Q: What are the two starting sequences?

A: The target is a GIY-YIG domain-containing protein from the Patescibacteria group, possibly just one domain of it: MEGCVYILNTANGNKYIGSTINIERRYNEHAAGKVFSTKNKLPVTLIAFRKFSDVREAAMWEKKYKRSHGQLERDLKKGILVLTPQSKLRPDALPAGQSPLGGARP

The starting binder is an antibody Fv: VH: EVQLQESGPSLVKPSQTLSLTCSVTGDSISYGVWSWIRKFPGNKLEYMGYIGHFNYTLYHPSLKSRISITRDTSKNQHYLQLSSVTTEDTATYYCANGPLDYWGEGTLVTVSA VL: DIVLTQSPATLSVTPGDSVSLSCRASQSVGDFLHWYQQKSHESPRLLIKYASTLVSGIPSRFSGSGSGTDFTLSINSVETEDFGMYFCQQNQGTPDTFGGGTKLEIK

Folding the sequences together gives this model.
Amino acid sequence: MEGCVYILNTANGNKYIGSTINIERRYNEHAAGKVFSTKNKLPVTLIAFRKFSDVREAAMWEKKYKRSHGQLERDLKKGILVLTPQSKLRPDALPAGQSPLGGARP
Amino acid sequence: EVQLQESGPSLVKPSQTLSLTCSVTGDSISYGVWSWIRKFPGNKLEYMGYIGHFNYTLYHPSLKSRISITRDTSKNQHYLQLSSVTTEDTATYYCANGPLDYWGEGTLVTVSA
Amino acid sequence: DIVLTQSPATLSVTPGDSVSLSCRASQSVGDFLHWYQQKSHESPRLLIKYASTLVSGIPSRFSGSGSGTDFTLSINSVETEDFGMYFCQQNQGTPDTFGGGTKLEIK
């Protein structure tokens, strides 16, 4: 069963990392306020994703990216994750002078 | 401020298709989720469904064979179509954003011969 | 579908009374339970989100409590503008569902 790791930008400029078998459904669940971890951080924007042929591998990479923002940053630079057009429409998703994965923005 | 406004006919005959427009100002419908809700006589509310990112739709299971929610991002509008209506579809129809914190004014649609 | 049962169906009170409205879910919704007010000829207005979070601009006499299956909306010292319908709504399960409402009316 295929899976996907995805990266959201949340309202405070922080990144959220998740995995799913259906990115279209899951992103819209977040946007509708139906996900516990992001319900208080709306609006959210899908900025990047990485597809896998096996959802168990997606879950493993979700954990790896959560444990190592450096790994996520490297893989973003290498183009291993696909950037969405919306990542360009949200300039605060990559705040200047801060880690793209860990910057807080009041 | 996000503002939503419903428009469309107030009277529809049985077996026809009910068609409504939601016009949104103050935010782009390209982002987030955009919902339709109806309120029946007797104060019963029903969540009908939404359209969201990727044109992903989610419909109430009882309506799935008759409902279509679409959008036109260039007009910043989303639309409800409900086919094969009966008098039991008489209700006030609302559009709202995904978290349901901004609602339109509502439009009463009566289904009558 | 997750059924939300609101009680009482009608609550008759005098301004200044304090009241509690109940919403019970047929299965756990966590804190994904929201409260709306709807006055005659108006759209629903969100009062409380996620069981207990007061929405900006809503008077502090409104409060919400509960989690899982049992939820309460409280109004401390009802004012004349508070009369109308109150609905709970859950968005934990699909589809979203609403309670049948409680009518708050003047005694």
């Amino acid at each position: 069963m295929e899976g996907c790791v995805y990266i959201l930008n949340t309202a405070n400029g922080n990144k959220y990392i998740g995995s799913t078998i259906n990115i279209e459904r899951r992103y819209n669940e977040h946007a509708a306020g139906k996900v516990f971890s992001t319900k208080n951080k709306l609006p959210v924007t899908l900025i990047a994703f990485r597809k896998f042929s096996d959802v168990r591998e997606a879950a493993m990479w979700e954990k790896k990216y959560k444990r190592s923002h450096g790994q996520l940053e490297r893989d973003l630079k290498k183009g291993i994750l696909v950037l969405t057009p919306q990542s360009k429409l949200r300039p605060d998703a990559l705040p200047a002078g801060q880690s793209p994965l860990g910057g807080a923005r009041p | 401020e996000v503002q939503l406004q419903e428009s469309g006919p107030s009277l529809v005959k049985p077996s026809q298709t009910l068609s409504l427009t939601c016009s949104v100002t103050g935010d782009s419908i390209s982002y987030g989720v955009w919902s339709w809700i109806r309120k029946f006589p007797g104060n019963k509310l029903e969540y009908m469904g939404y359209i969201g990112h990727f044109n992903y739709t989610l419909y109430h299971p009882s309506l799935k064979s008759r409902i279509s929610i679409t959008r036109d991002t260039s007009k910043n509008q989303h639309y409800l179509q409900l086919s094969s209506v009966t008098t039991e579809d008489t209700a006030t129809y609302y559009c709202a954003n995904g978290p349901l914190d901004y609602w339109g004014e509502g439009t009463l649609v009566t289904v009558s011969a | 579908d997750i059924v939300l049962t609101q009680s009482p169906a009608t609550l008759s009170v005098t301004p200044g009374d304090s009241v509690s409205l109940s919403c019970r879910a047929s299965q756990s919704v966590g804190d994904f339970l929201h409260w709306y007010q709807q006055k005659s000829h108006e759209s629903p207005r969100l009062l409380i989100k996620y069981a207990s979070t007061l929405v900006s601009g809503i008077p502090s006499r409104f409060s919400g409590s509960g989690s899982g299956t049992d939820f309460t909306l409280s109004i401390n010292s009802v004012e004349t503008e508070d009369f109308g319908m109150y609905f709970c709504q859950q968005n934990q399960g699909t589809p979203d569902t609403f309670g049948g409402g409680t009518k708050l009316e003047i005694k």

Numbering runs sequentially along each chain. Binder residues carry VH or VL, and unprefixed residues belong to the target. All structures and binding effects here are computed, not measured.

Q: Where is the site?

A: It centres on a helix bearing E24, R25, Y27, N28, A31 and A32, and the following loop with G33, K34, V35, F36 and K39. VH covers the helix and reaches L46 and Q86, while VL meets the loop. Each mutant is built on and compared with the incumbent, the best design so far.

Q: What does VH Y56D, in CDR-H2, do?

A: Predicted affinity falls. The tyrosine lies against E24, R25 and N28. Aspartate hydrogen-bonds to N28, but gives up that packing and puts a negative charge near E24, a likely source of repulsion. VH H53 also loses its backbone hydrogen bond to N28, and new contacts elsewhere do not compensate.

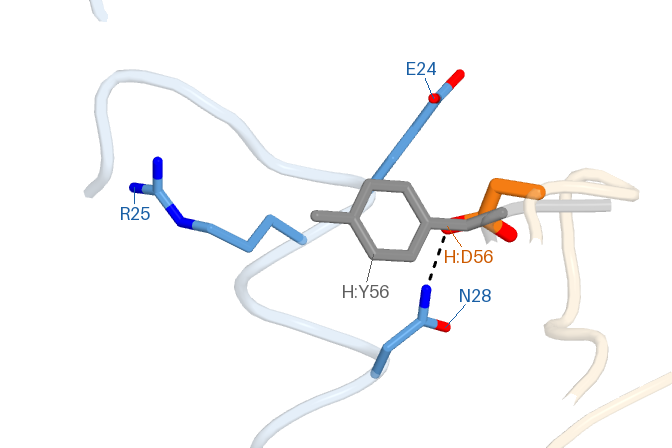
VH Y56D beside E24, R25 and N28, with the old side chain gray, the new one orange and target residues blue. Throughout, dashed lines are the polar contacts of just the one model drawn; only those that persist from model to model count as bonds in the text.

Q: And VH G32F, in CDR-H1?

A: Predicted affinity decreases sharply. The glycine only grazes N28 and A31, and the mutant has no reliable modelled pose. There may be no room for a ring so close to the helix, or the loop may need glycine's flexibility.

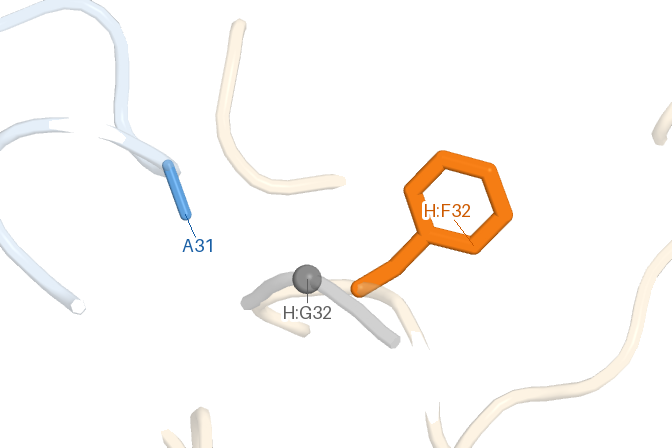
VH G32F near A31, with the mutant laid onto the incumbent's pose.

Q: What about VL F32Y, in CDR-L1?

A: It is expected to hurt badly. The phenylalanine rests against K34, V35, F36 and K39, whereas the tyrosine mutant cannot be placed with confidence. Perhaps this snug spot cannot accommodate an added hydroxyl, but there are no dependable new contacts to show it.

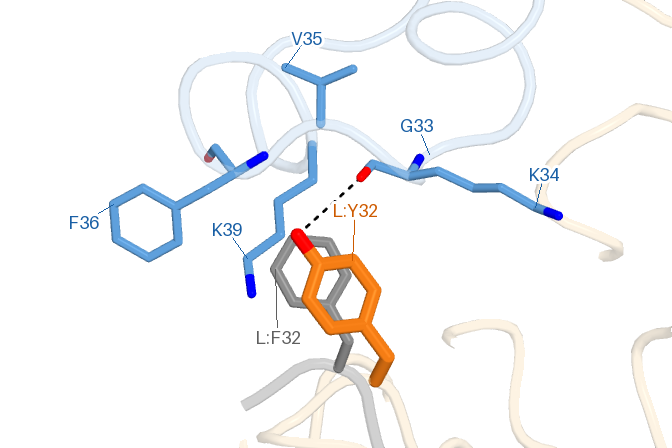
VL F32Y with the target loop from G33 to K39.

Q: How does VH H53Y/Y56W, both in CDR-H2, fare?

A: Predicted affinity falls. VH Y53 keeps the histidine's packing on Y27 and Q86 and its backbone bond to N28. It also reaches L46, but loses the hydrogen bond to Q86. VH W56 still covers E24 and R25 but no longer N28. The pose shifts, possibly to fit the larger rings, and neither change can be blamed alone.

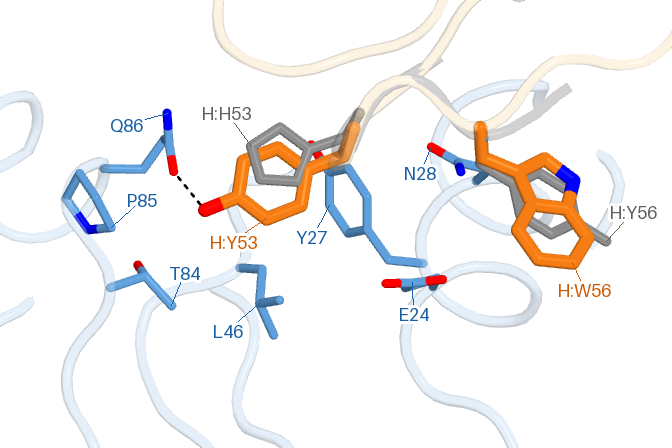
VH H53Y/Y56W among E24, Y27, N28, L46 and Q86.

Q: What happens with VH G52I, in CDR-H2, plus VL D31E, in CDR-L1?

A: Predicted affinity decreases. The binder takes a different pose: where the glycine brushed N28, isoleucine sits against V55 and R56. VL D31 forms a salt bridge with K39, but the longer glutamate finds no stable partner. Added bulk could be displacing the binder from the helix, though the two effects cannot be separated.

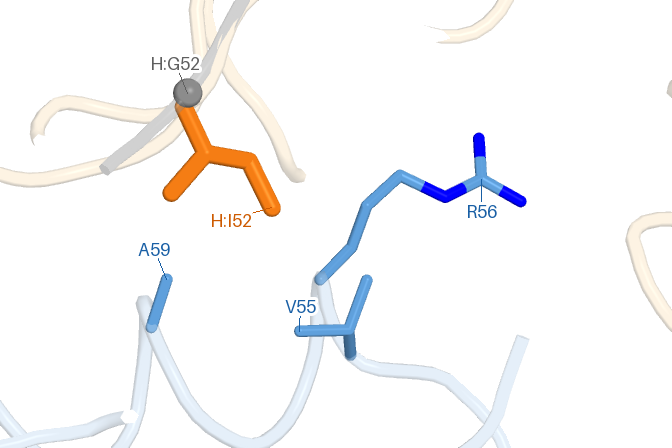
VH G52I near V55, R56 and A59, with the old binder laid onto the new pose.

Q: What does VH H53N do?

A: Predicted affinity rises, and this mutant becomes the incumbent. Asparagine keeps the packing on Y27 and the backbone bond to N28, and trades the histidine's Q86 contacts for hydrogen bonds to Y27 and N28. The pose shifts, with VH F54 leaving E24 for Q86. A compact residue may seat better against the helix, although the contacts cannot tell fit from hydrogen bonding.

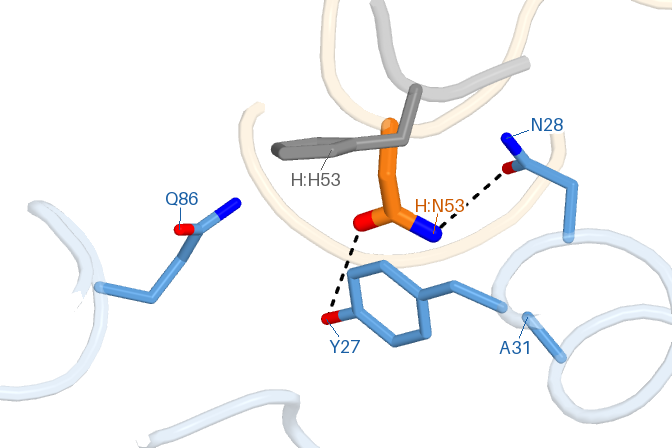
VH H53N beside Y27, N28, A31 and Q86.

Q: And VH Y31R, in CDR-H1, with VL D31S?

A: The pair is expected to help, and both changes are carried forward. The tyrosine packs against Q86, while the long, flexible arginine hydrogen-bonds to T45. Serine gives up the K39 salt bridge and only skims F36. The pose moves again, bringing VH F54 against P100. Neither change earns the credit alone, but the salt bridge appears dispensable in this combination.

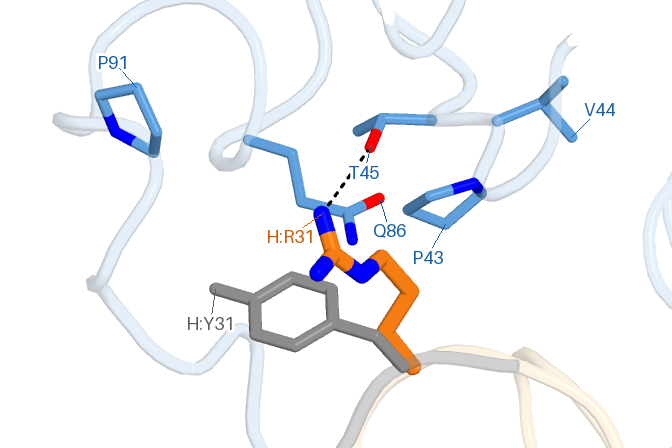
VH Y31R near T45 and Q86, with the old binder laid onto the new pose.

Q: What about VH Y56W with VL F32N?

A: Predicted affinity falls steeply, and no trustworthy pose emerges. The pair replaces two rings at once, one covering E24, R25 and N28, the other covering K34, V35, F36 and K39. A small, polar asparagine would plausibly leave the loop poorly packed, but the tryptophan may contribute too.

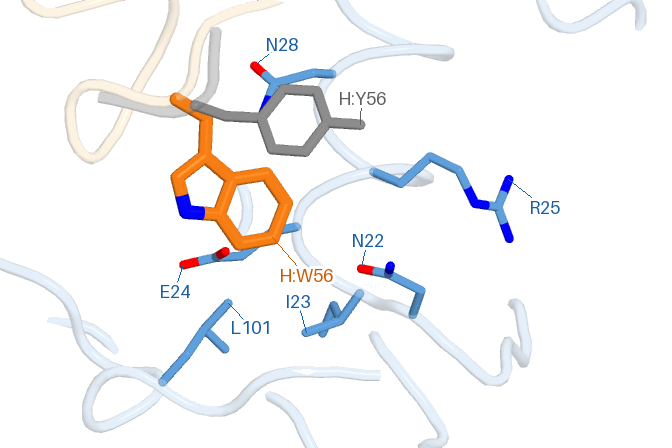
VH Y56W near E24, R25 and N28, with the mutant laid onto the incumbent's pose.

Q: How does VH N53P compare?

A: Predicted affinity stays about level, so the incumbent keeps its asparagine. Proline still packs on Y27 but loses all the hydrogen bonds to Y27 and N28. As the pose shifts, VH Y56 leaves N28, while VH R31 packs against T45 and L89 and bonds to the R90 backbone. These gains may offset the losses, suggesting that hydrogen bonding from VH position 53 is not essential.

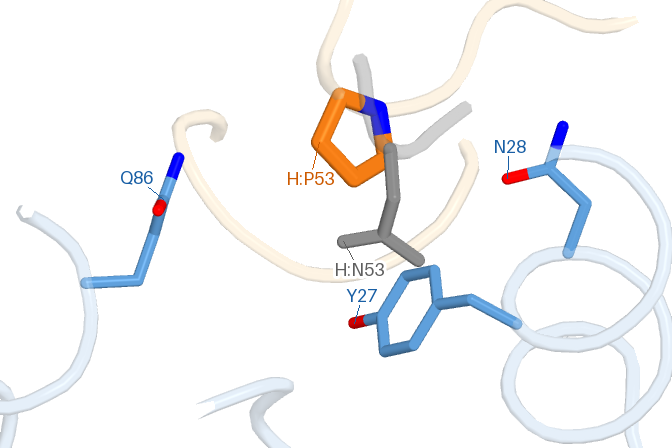
VH N53P beside Y27, N28 and Q86, with the old binder laid onto the new pose.

Q: What comes of VL F32W/N91R, in CDR-L1 and CDR-L3?

A: A large decrease in predicted affinity. Tryptophan touches the same four loop residues as phenylalanine. Arginine keeps the asparagine's packing on K34 and adds a hydrogen bond to the A32 backbone, but brings its positive charge close to that lysine. Repulsion is a reasonable suspect, though the bulkier ring cannot be cleared.

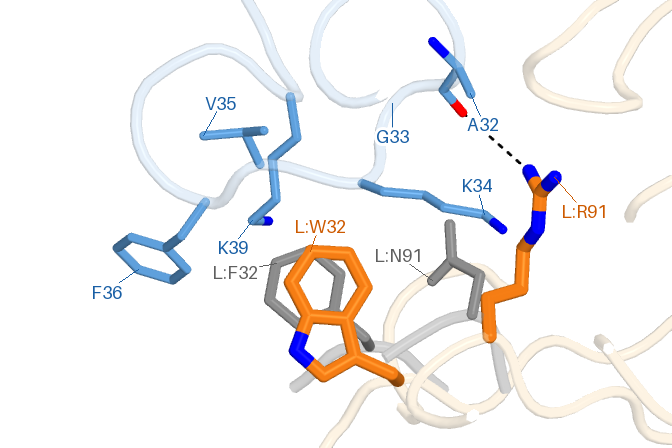
VL F32W/N91R with A32, K34, V35, F36 and K39.

Q: And VH S30T, in CDR-H1?

A: It is expected to hurt. The serine has no lasting target contact, and threonine just brushes Q86. Nearby, VH N53 loses a hydrogen bond to N28, and VH F54 swaps P100 for E24. The extra methyl group may act indirectly, by nudging CDR-H2.

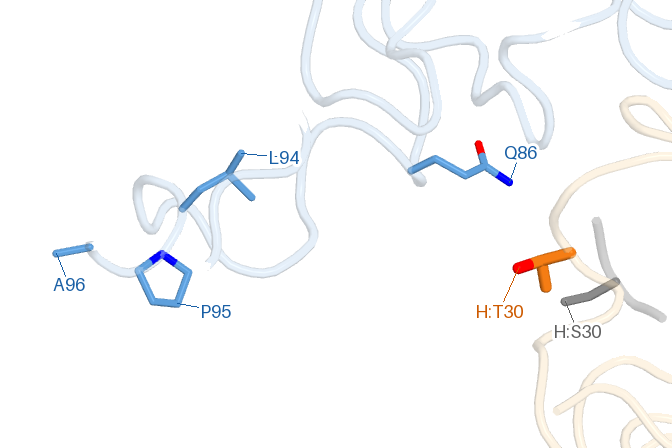
VH S30T near Q86, L94, P95 and A96.

Q: What does VH N53T do?

A: Predicted affinity decreases greatly. Threonine retains the Y27 packing and the backbone bond to N28, but not the asparagine's other hydrogen bonds to those residues. VH F54 also moves from Y27 to E24. Since proline loses those bonds at no apparent net cost, they cannot be the whole explanation. Threonine's branching next to the backbone may fit this loop poorly.

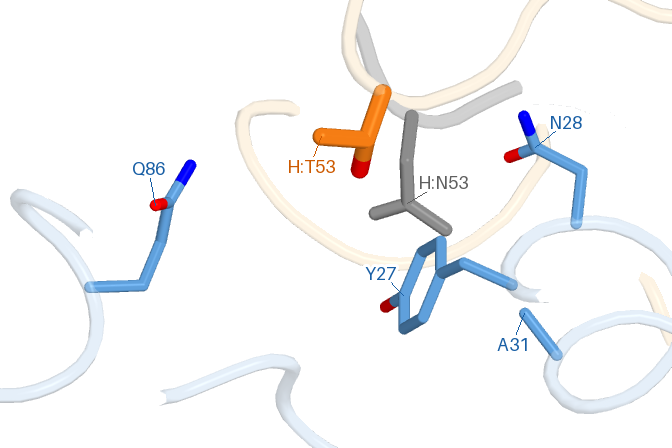
VH N53T beside Y27, N28, A31 and Q86.

Q: What about VL Y50A, in CDR-L2?

A: Predicted affinity falls a long way. The tyrosine hydrogen-bonds to the G33 backbone and lies against K39. Alanine still touches K39 but has neither the reach nor the hydroxyl for G33. New hydrogen bonds from VL S31 to K39 and from VL N91 to the A32 backbone seem a poor substitute.

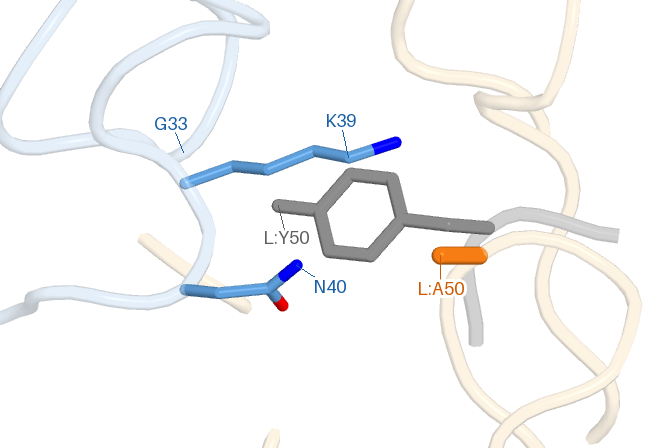
VL Y50A near G33, K39 and N40.

Q: And VH S28G, in CDR-H1, with VL Y50G?

A: Together they are expected to hurt severely. Neither residue at VH position 28 holds a target contact. VL G50 loses the G33 bond and scarcely reaches K39, although VL S31 again bonds to that lysine. Given the alanine result, the missing tyrosine is the likelier cause, but the VH change is not tested alone.

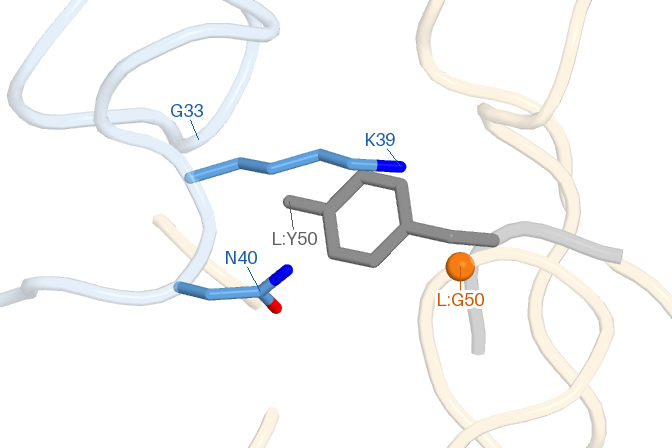
VL Y50G near G33, K39 and N40.

Q: How does VH P99V, in CDR-H3, fare?

A: Predicted affinity increases, and the valine is kept. Proline lightly touches A31, A32 and L42. Valine does the same and also grazes G33, while VH V33 loses its packing on N28. Such small differences do not explain the gain. Valine may suit this nonpolar patch, or removing proline may let the loop settle.

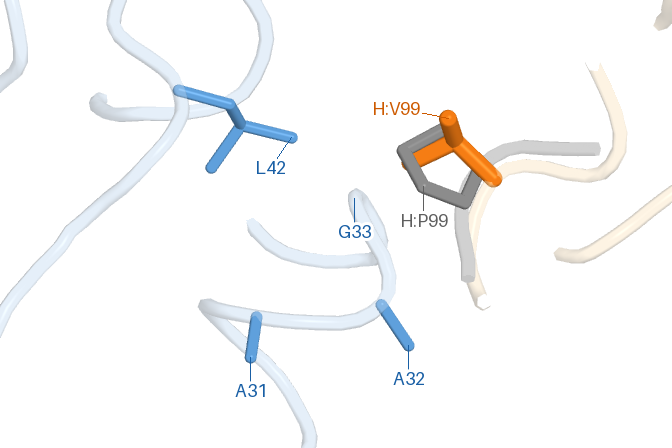
VH P99V beside A31, A32, G33 and L42.

Q: Which design is best overall?

A: The one carrying VH Y31R/H53N/P99V and VL D31S: VH: EVQLQESGPSLVKPSQTLSLTCSVTGDSISRGVWSWIRKFPGNKLEYMGYIGNFNYTLYHPSLKSRISITRDTSKNQHYLQLSSVTTEDTATYYCANGVLDYWGEGTLVTVSA VL: DIVLTQSPATLSVTPGDSVSLSCRASQSVGSFLHWYQQKSHESPRLLIKYASTLVSGIPSRFSGSGSGTDFTLSINSVETEDFGMYFCQQNQGTPDTFGGGTKLEIK

Its predicted affinity is far above that of the start, and its interface is modelled with confidence. In this model, VH R31 lies against Q86 instead of bonding to T45.

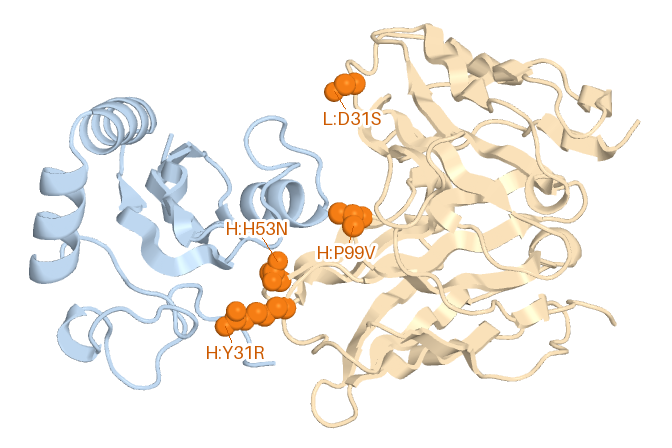
The whole final complex, with the target pale blue, the binder pale orange and the side chains that differ from the start as orange spheres.

Q: What does this target want from a binder?

A: On the helix, the predictions favor tyrosine at VH 56 over E24, R25 and N28, and asparagine at VH 53 against Y27 and N28, with proline about as good. Valine is preferred to proline at VH 99. VH V33 on A31 and A32, VH Y50 on N28, and VH F54 on Y27, L46 and L101 complete that face, though none is varied.

On the loop, they favor phenylalanine at VL 32 against K34, V35 and F36, and tyrosine at VL 50 to reach the G33 backbone and K39. VL N91 and the untested VL D96 salt bridge attend to K34. Arginine at VH 31 and serine at VL 31 are supported only as a pair.

The predictions argue against negative charge near E24, a large ring at VH 32, threonine at VH 30 or 53, and a tiny residue or added instability-free assumptions aside, any trimming of VL Y50. Even tyrosine is disfavored at VL 32. Bulk at VH 52, tryptophan at VH 56 and positive charge near K34 also look unfavorable, though each appears only alongside another change.